Engineer: The target is HupH, a hydrogenase expression protein from Aquificales. Its site is an exposed strand edge, with neighbouring strands, loops and a little helix.

Target sequence: MLMNAVPILYEIQKALEDFIKTGQNHIIYTNKIPLSEEDKEFLLDVLGEGSIKIEYKSKREYITFKETSLIGVWLGVVHDVERKPILEILEINSFPFMLQAPKEDMEDSIKRLKDILKDFENKGGKDYV

Starting minibinder, 63 residues: MTIEEPQAAERRALAERVVAQARELAGVEPDDPEPRLEVILYDPEGNPEVVGTVLSPAAQALQ

Predicted starting complex, target first:
Amino acid sequence: MLMNAVPILYEIQKALEDFIKTGQNHIIYTNKIPLSEEDKEFLLDVLGEGSIKIEYKSKREYITFKETSLIGVWLGVVHDVERKPILEILEINSFPFMLQAPKEDMEDSIKRLKDILKDFENKGGKDYV
Amino acid sequence: MTIEEPQAAERRALAERVVAQARELAGVEPDDPEPRLEVILYDPEGNPEVVGTVLSPAAQALQ
Repeated sequence: MLMNAVPILYEIQKALEDFIKTGQNHIIYTNKIPLSEEDKEFLLDVLGEGSIKIEYKSKREYITFKETSLIGVWLGVVHDVERKPILEILEINSFPFMLQAPKEDMEDSIKRLKDILKDFENKGGKDYV
Repeated sequence: MTIEEPQAAERRALAERVVAQARELAGVEPDDPEPRLEVILYDPEGNPEVVGTVLSPAAQALQ
């Protein structure tokens, strides 16, 4: 009857507990789980709707996150360039990780800035404006 | 019971925290003139209110 819905709810509970303890986010790829219509209805009924939605629009991406009635549990949908859904997730986090700048890109930016500043210092710095 | 007034203030406070996090953490492509992130708060009737927006530097320069 509710073959896959209840295990997902236990996974959410564990993920919330882990987030409170460690700050570690968690993502459940719900579009990859075989859910009956009964499973989907039960999940949506338990999750409910919160009051907050985040929309991200760019040339290549349209991503939405809607908070559920469970604080810290977000329903995320990624769309292709034609605005068709291609990924559906539940993310347990305070602010969805998918919308955050990757630390690796930030580290690259730091390296580039250090190189720029080193070059500027080697040229005397007196033309510093 | 007027319990709705505290819940409305609580929902707005949560939305403002999300806006603050978005402004601090969101990755918007700086060179793309279109990227924007909106934080939207819904009232109990389902009416949306955009409570915060994050634009790339390029998008902001085109305003």

Analyst: The binder's first strand pairs with the target's Ser51 to Lys57, while its first helix lies against the target's Ile52, Ile54, Trp74 and Phe95. All structures and binding effects here are computed, not measured. Each candidate is one edit away from the reference, the best design so far, and is compared with it.

Engineer: The binder's loop residue Asp32 rests against the target's Lys59. Does D32N help, hurt, or make no difference?

Analyst: It hurts badly in the prediction, leaving no reliable binding pose. Asparagine has a similar shape but no charge, so attraction to the lysine may matter. The start remains the reference.

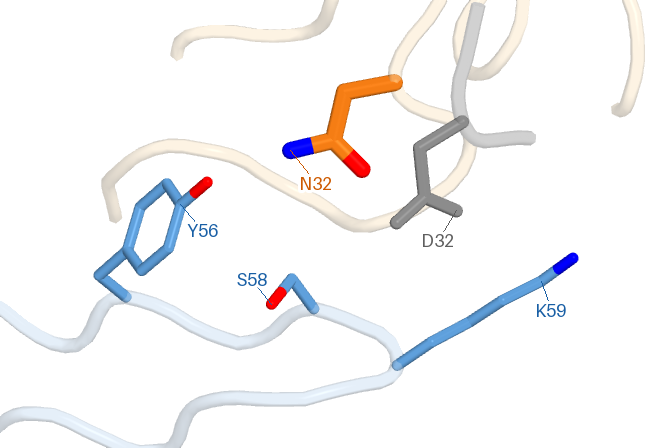
D32N overlaid on the reference pose, with the old side chain gray, the new one orange, and target residues Tyr56, Ser58 and Lys59 blue. Throughout, dashed lines are the polar contacts of just the one model drawn; the description keeps to bonds found in a majority of the models.

Engineer: Ala26, in the same loop, grazes the target's Phe95, Leu99 and Gln100. How would A26Q change the interaction?

Analyst: It is predicted to weaken it greatly, and the binder's placement becomes uncertain. There may be too little room for glutamine.

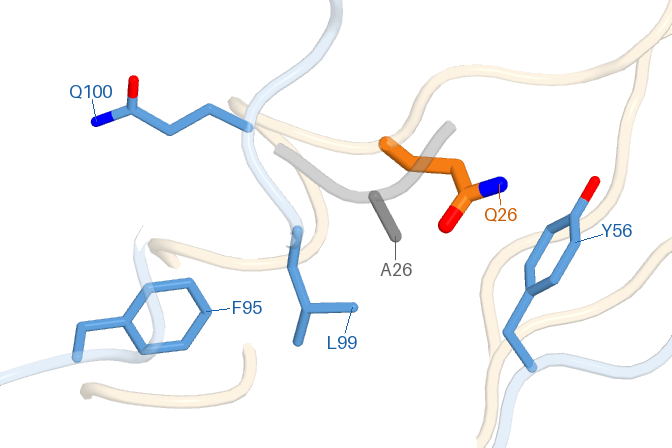
A26Q among the target's Tyr56, Phe95, Leu99 and Gln100.

Engineer: Leu41 in the binder's strand touches the target's Ser51. Would you expect L41V to loosen the hold?

Analyst: Yes, the modelled hold loosens sharply, with no convincing complex. Valine usually suits strands, but perhaps lacks the reach needed here.

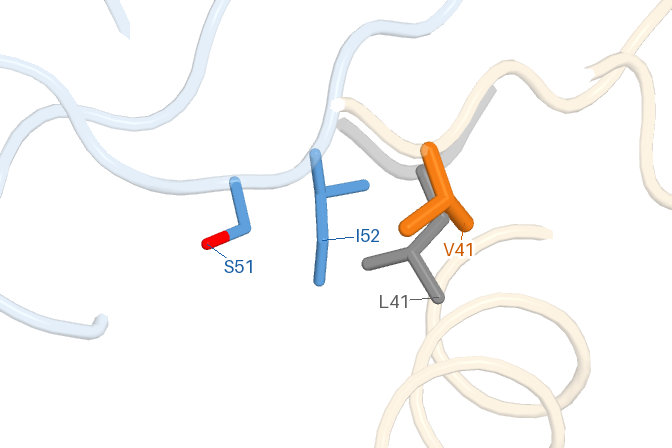
L41V on the reference pose, beside the target's Ser51 and Ile52.

Engineer: Back at the binder's Asp32, against the target's Lys59, how do you rate D32L?

Analyst: It hurts predicted binding severely, and no dependable pose emerges. Like asparagine, leucine removes the charge, which could explain both results.

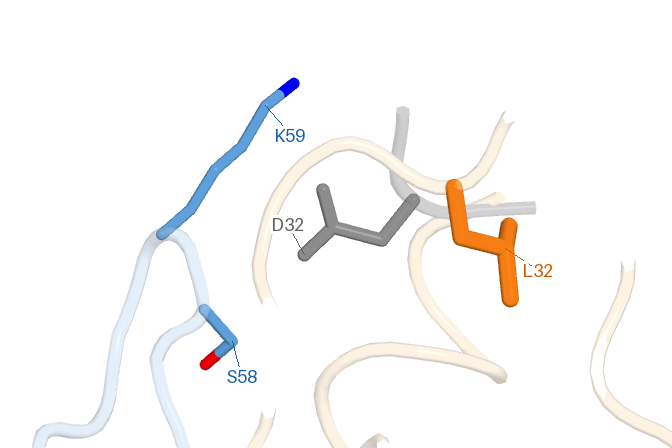
D32L on the reference pose, near the target's Ser58 and Lys59.

Engineer: The binder's strand residue Glu38 makes a backbone hydrogen bond with the target's Glu55, bringing like charges close. What would E38A do to the interaction?

Analyst: It would be far weaker, by the prediction, with the pose in doubt. Removing a repulsion sounds useful and alanine can make the same backbone bond, so the contacts don't explain this.

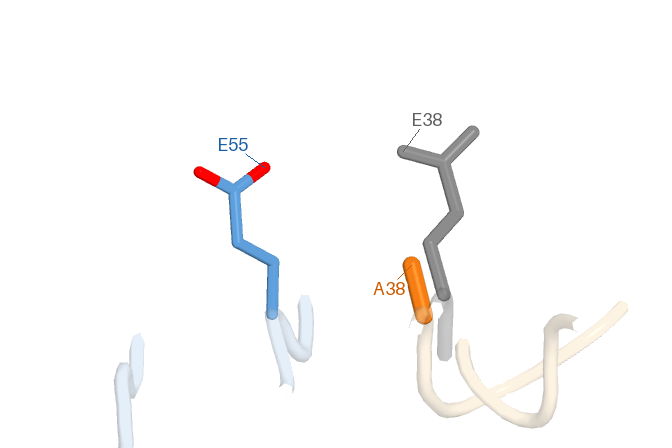
E38A on the reference pose, opposite the target's Glu55.

Engineer: Leu14 on the binder's helix only brushes the target's Ile52 and Ile71. Would L14R loosen the hold?

Analyst: No, it is predicted to tighten it. Arg14 packs against both isoleucines and forms a salt bridge with the target's Glu67. Its long stem probably supplies the packing while delivering a positive tip to the acid. This candidate becomes the reference.

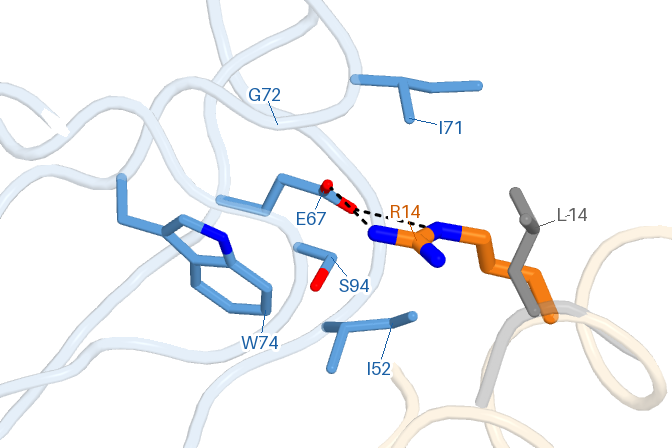
L14R with the target's Ile52, Glu67, Ile71 and Trp74.

Engineer: Arg36 in the binder's strand pairs backbone to backbone with the target's Lys57. Is R36E helpful, harmful, or neutral?

Analyst: Very harmful to computed binding, with no settled arrangement. An acid near a lysine looks attractive, and the backbone contact alone doesn't account for the loss.

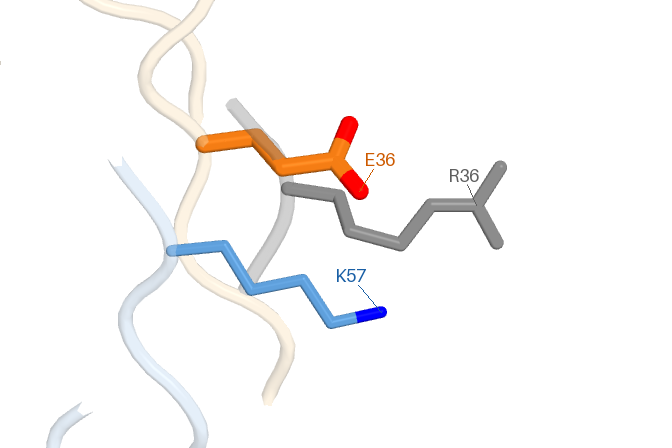
R36E beside the target's Lys57.

Engineer: D32E keeps the charge of the binder's Asp32 next to the target's Lys59. How would the interaction respond?

Analyst: It is expected to weaken greatly, again without a trustworthy pose. Charge alone is therefore not enough. Taken with the asparagine and leucine results, this suggests the loop needs both aspartate's carboxylate and its short length.

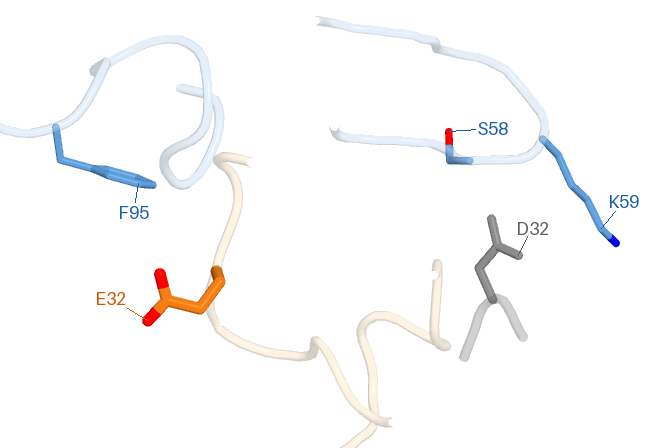
D32E on the reference pose, with the target's Ser58, Lys59 and Phe95.

Engineer: The binder's strand residue Ile40 shares a backbone hydrogen bond with the target's Lys53 and lies against Lys53 and Glu55. Would I40M loosen the grip?

Analyst: Yes, the predicted grip is far looser, and the binder cannot be placed with confidence. Branched isoleucine may brace the strand better than flexible methionine.

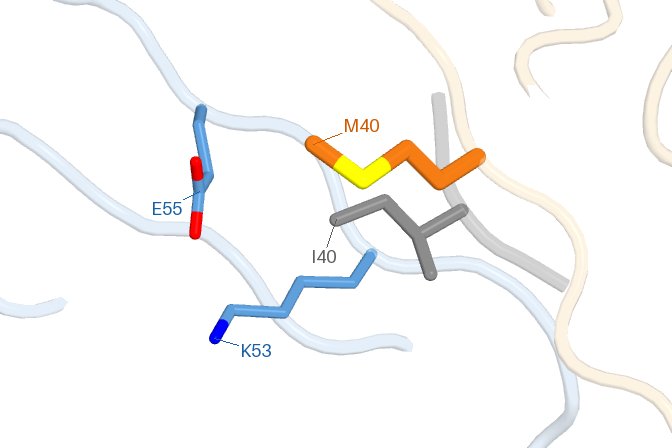
I40M across from the target's Lys53 and Glu55.

Engineer: Leu37, on the same binder strand, nestles against the target's Ile54, Tyr56 and Leu99. Rate L37E: helps, hurts, or neutral?

Analyst: It hurts heavily in the model, which gives no credible pose. Burying a charge among those largely nonpolar side chains is probably costly.

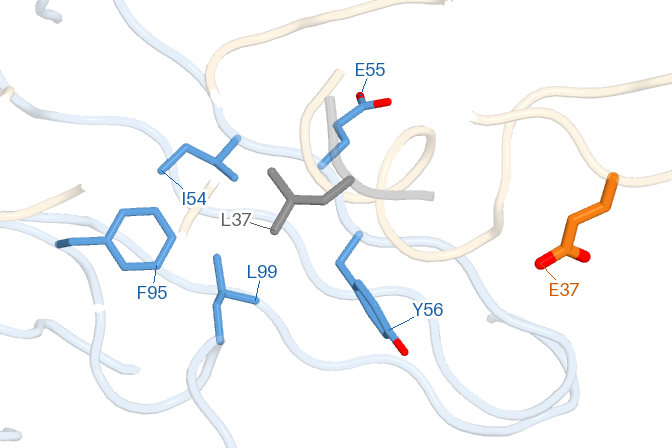
L37E on the reference pose, facing the target's Ile54, Tyr56 and Leu99.

Engineer: How would L37S, replacing that leucine with something uncharged at the same patch, change the interaction?

Analyst: Predicted binding is again much weaker, and the pose unresolved. Small, polar serine likely leaves the hydrophobic patch uncovered.

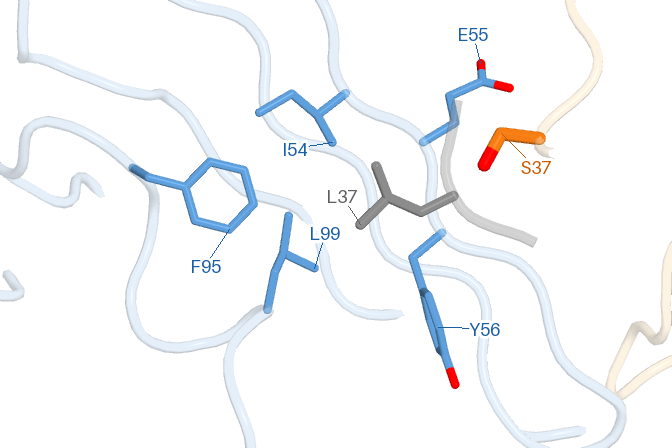
L37S on the reference pose, with the target's Ile54, Tyr56 and Leu99.

Engineer: Gly27 in the binder's loop makes a backbone hydrogen bond with the target's Leu99. Would you expect G27I to loosen the hold?

Analyst: No, the computed hold is about the same. Ile27 keeps the bond and adds packing against the target's Gln100, but the binder's Pro35 loses contact with the target's Tyr56. The two may cancel, and the reference keeps glycine.

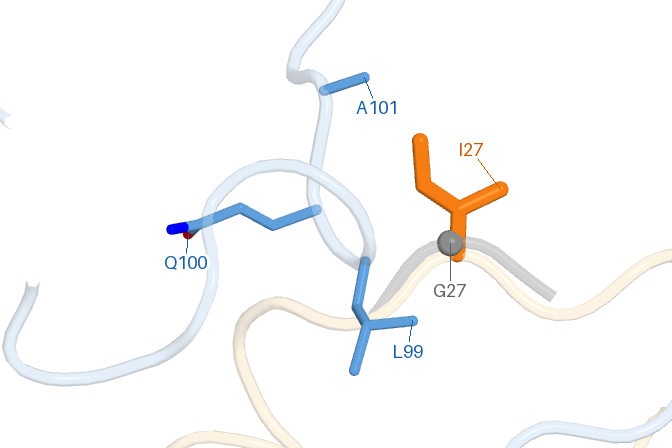
G27I alongside the target's Leu99, Gln100 and Ala101.

Engineer: Ala22 on the binder's helix sits against the target's Phe95. Does A22Y help, hurt, or neither?

Analyst: It hurts predicted binding greatly, leaving no clear docking position. A tyrosine ring probably cannot fit where the helix comes so close.

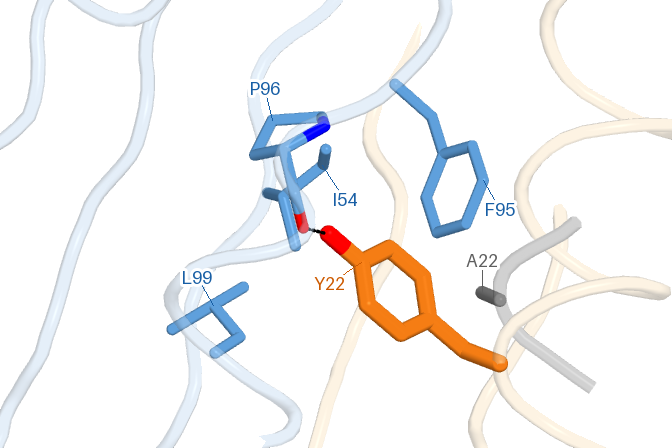
A22Y near the target's Ile54, Phe95 and Leu99.

Engineer: Ala15, two turns earlier, meets the target's Ile52. What would A15Y do to the interaction?

Analyst: It would weaken it sharply, according to the model, and the complex is uncertain. Here too, bulk may push the helix off the target.

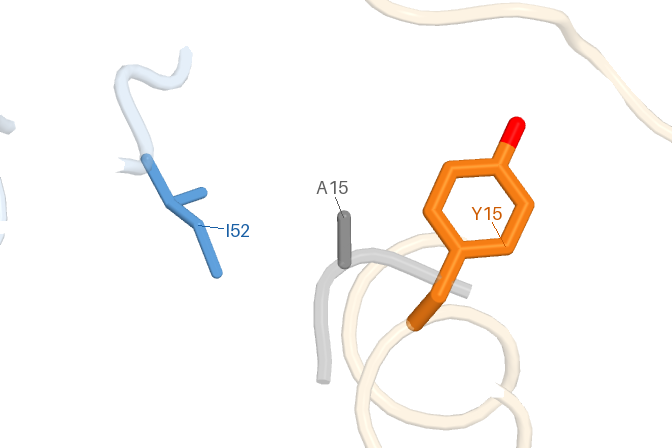
A15Y on the reference pose, against the target's Ile52.

Engineer: Returning to the binder's Leu37, on the target's Ile54, Tyr56 and Leu99, would L37K loosen the hold?

Analyst: Yes, the expected hold is far looser, with no reliable pose. An acid, a base and a small polar residue all fare poorly, which points to a need for hydrophobic packing.

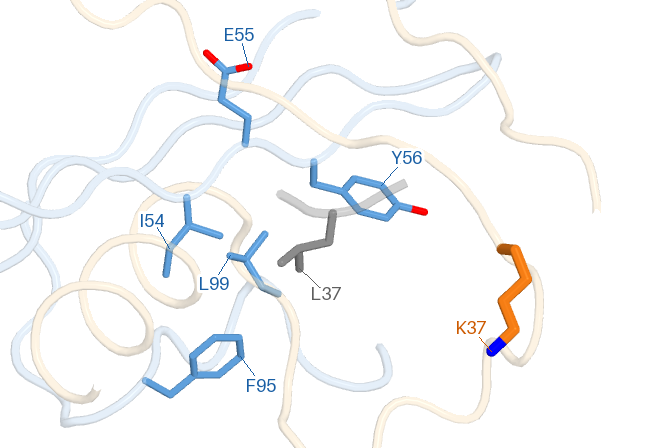
L37K on the reference pose, by the target's Ile54, Tyr56 and Leu99.

Engineer: Gln21 on the binder's helix hydrogen-bonds to the target's Ser94 and touches both Ser94 and Phe95. How do you rate Q21L?

Analyst: It helps predicted binding. Leu21 gives up the hydrogen bond but still contacts both residues. A nonpolar side chain likely suits the phenylalanine ring better and is easier to take out of water. The reference now carries L14R and Q21L.

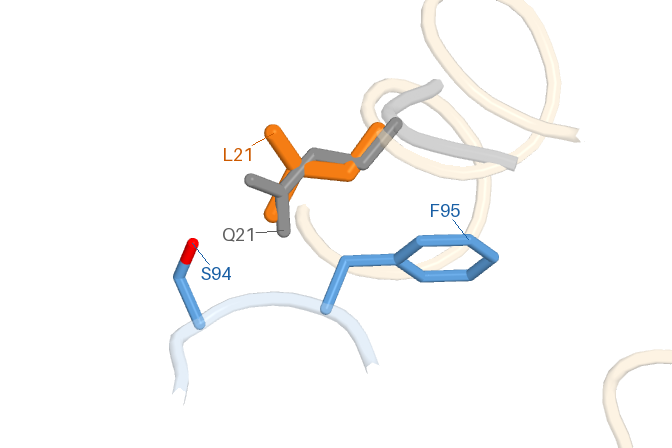
Q21L beside the target's Ser94 and Phe95.

Engineer: The binder's loop residue Glu29 has no consistent contact with the target. How would E29S change the interaction?

Analyst: It is predicted to weaken it. Serine makes no lasting contact either, so the contacts offer no explanation. Glu29 stays.

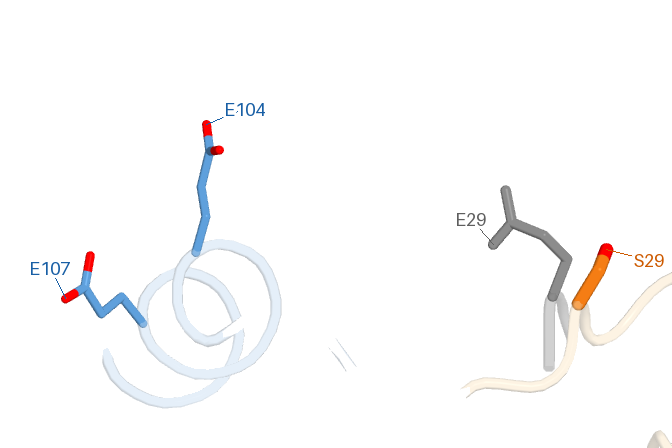
E29S with the target's Glu104 and Glu107.

Engineer: Pro35, just before the binder's strand, leans on the target's Tyr56 and Ser58. Would P35A loosen the hold?

Analyst: No, the modelled hold tightens. Ala35 touches only Ser58, but the binder's Val28 now packs against Tyr56, and its Glu29 gains hydrogen bonds to that tyrosine. Removing the rigid proline may let the loop settle closer. P35A joins the reference.

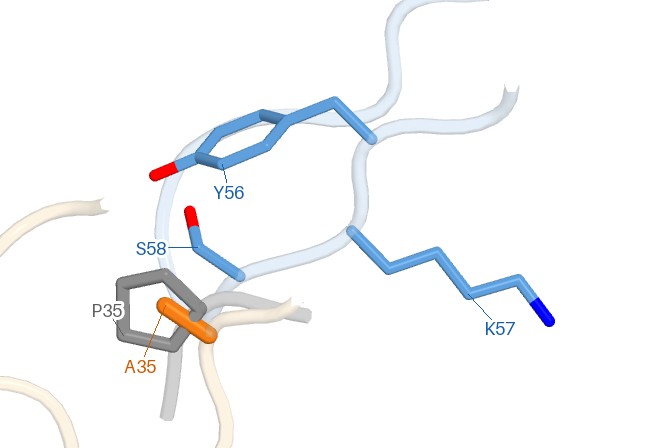
P35A next to the target's Tyr56, Lys57 and Ser58.

Engineer: Leu25, at the end of the binder's helix, contacts the target's Phe95 and Gln100 and makes a backbone hydrogen bond with its Ala101. Is L25Y helpful, harmful, or neutral?

Analyst: About neutral in the prediction. Tyr25 keeps the same contacts, so the ring seems to fit without adding anything. Leucine stays.

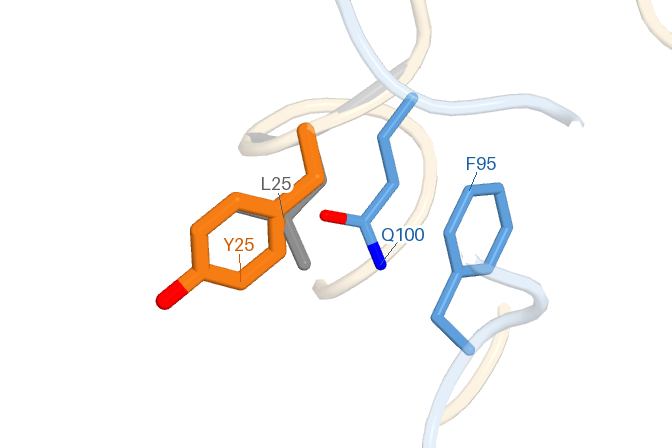
L25Y against the target's Phe95 and Gln100.

Engineer: Which candidate is best overall?

Analyst: The one combining L14R, Q21L and P35A. Its predicted binding is far better than the start's, and its interface is modelled with confidence.

Its sequence: MTIEEPQAAERRARAERVVALARELAGVEPDDPEARLEVILYDPEGNPEVVGTVLSPAAQALQ

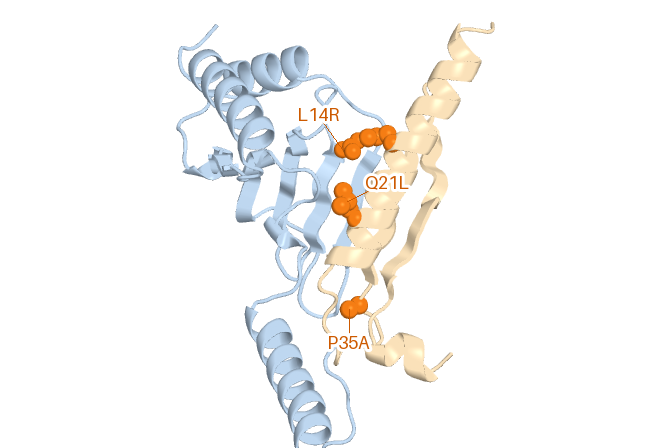
The whole final complex, with the target pale blue, the binder pale orange, and the side chains changed by L14R, Q21L and P35A as orange spheres.

Engineer: So what does this target want from a binder?

Analyst: The predictions favor a strand that pairs with the target's edge through the backbones of binder residues Arg36, Glu38, Ile40 and Tyr42, with hydrophobic Leu37 covering the target's Ile54, Tyr56 and Leu99. Backbone pairing does not make side chains interchangeable: the edits at 36, 38 and 40 all cost heavily, as does shortening Leu41.

On the binder's helix, they favor a long, positive side chain at 14 to reach the target's Glu67, a nonpolar one at 21 beside the target's Phe95, and small alanines at 15 and 22. Position 25 accepts leucine or tyrosine. In the binder's loop, they favor Ala26, Glu29, alanine over proline at 35, and specifically aspartate at 32, which in the best design hydrogen-bonds to the backbone of the target's Lys59. They argue against bulk at binder positions 15, 22 and 26, against polar or charged residues at 37, and against assuming that a conservative swap is safe.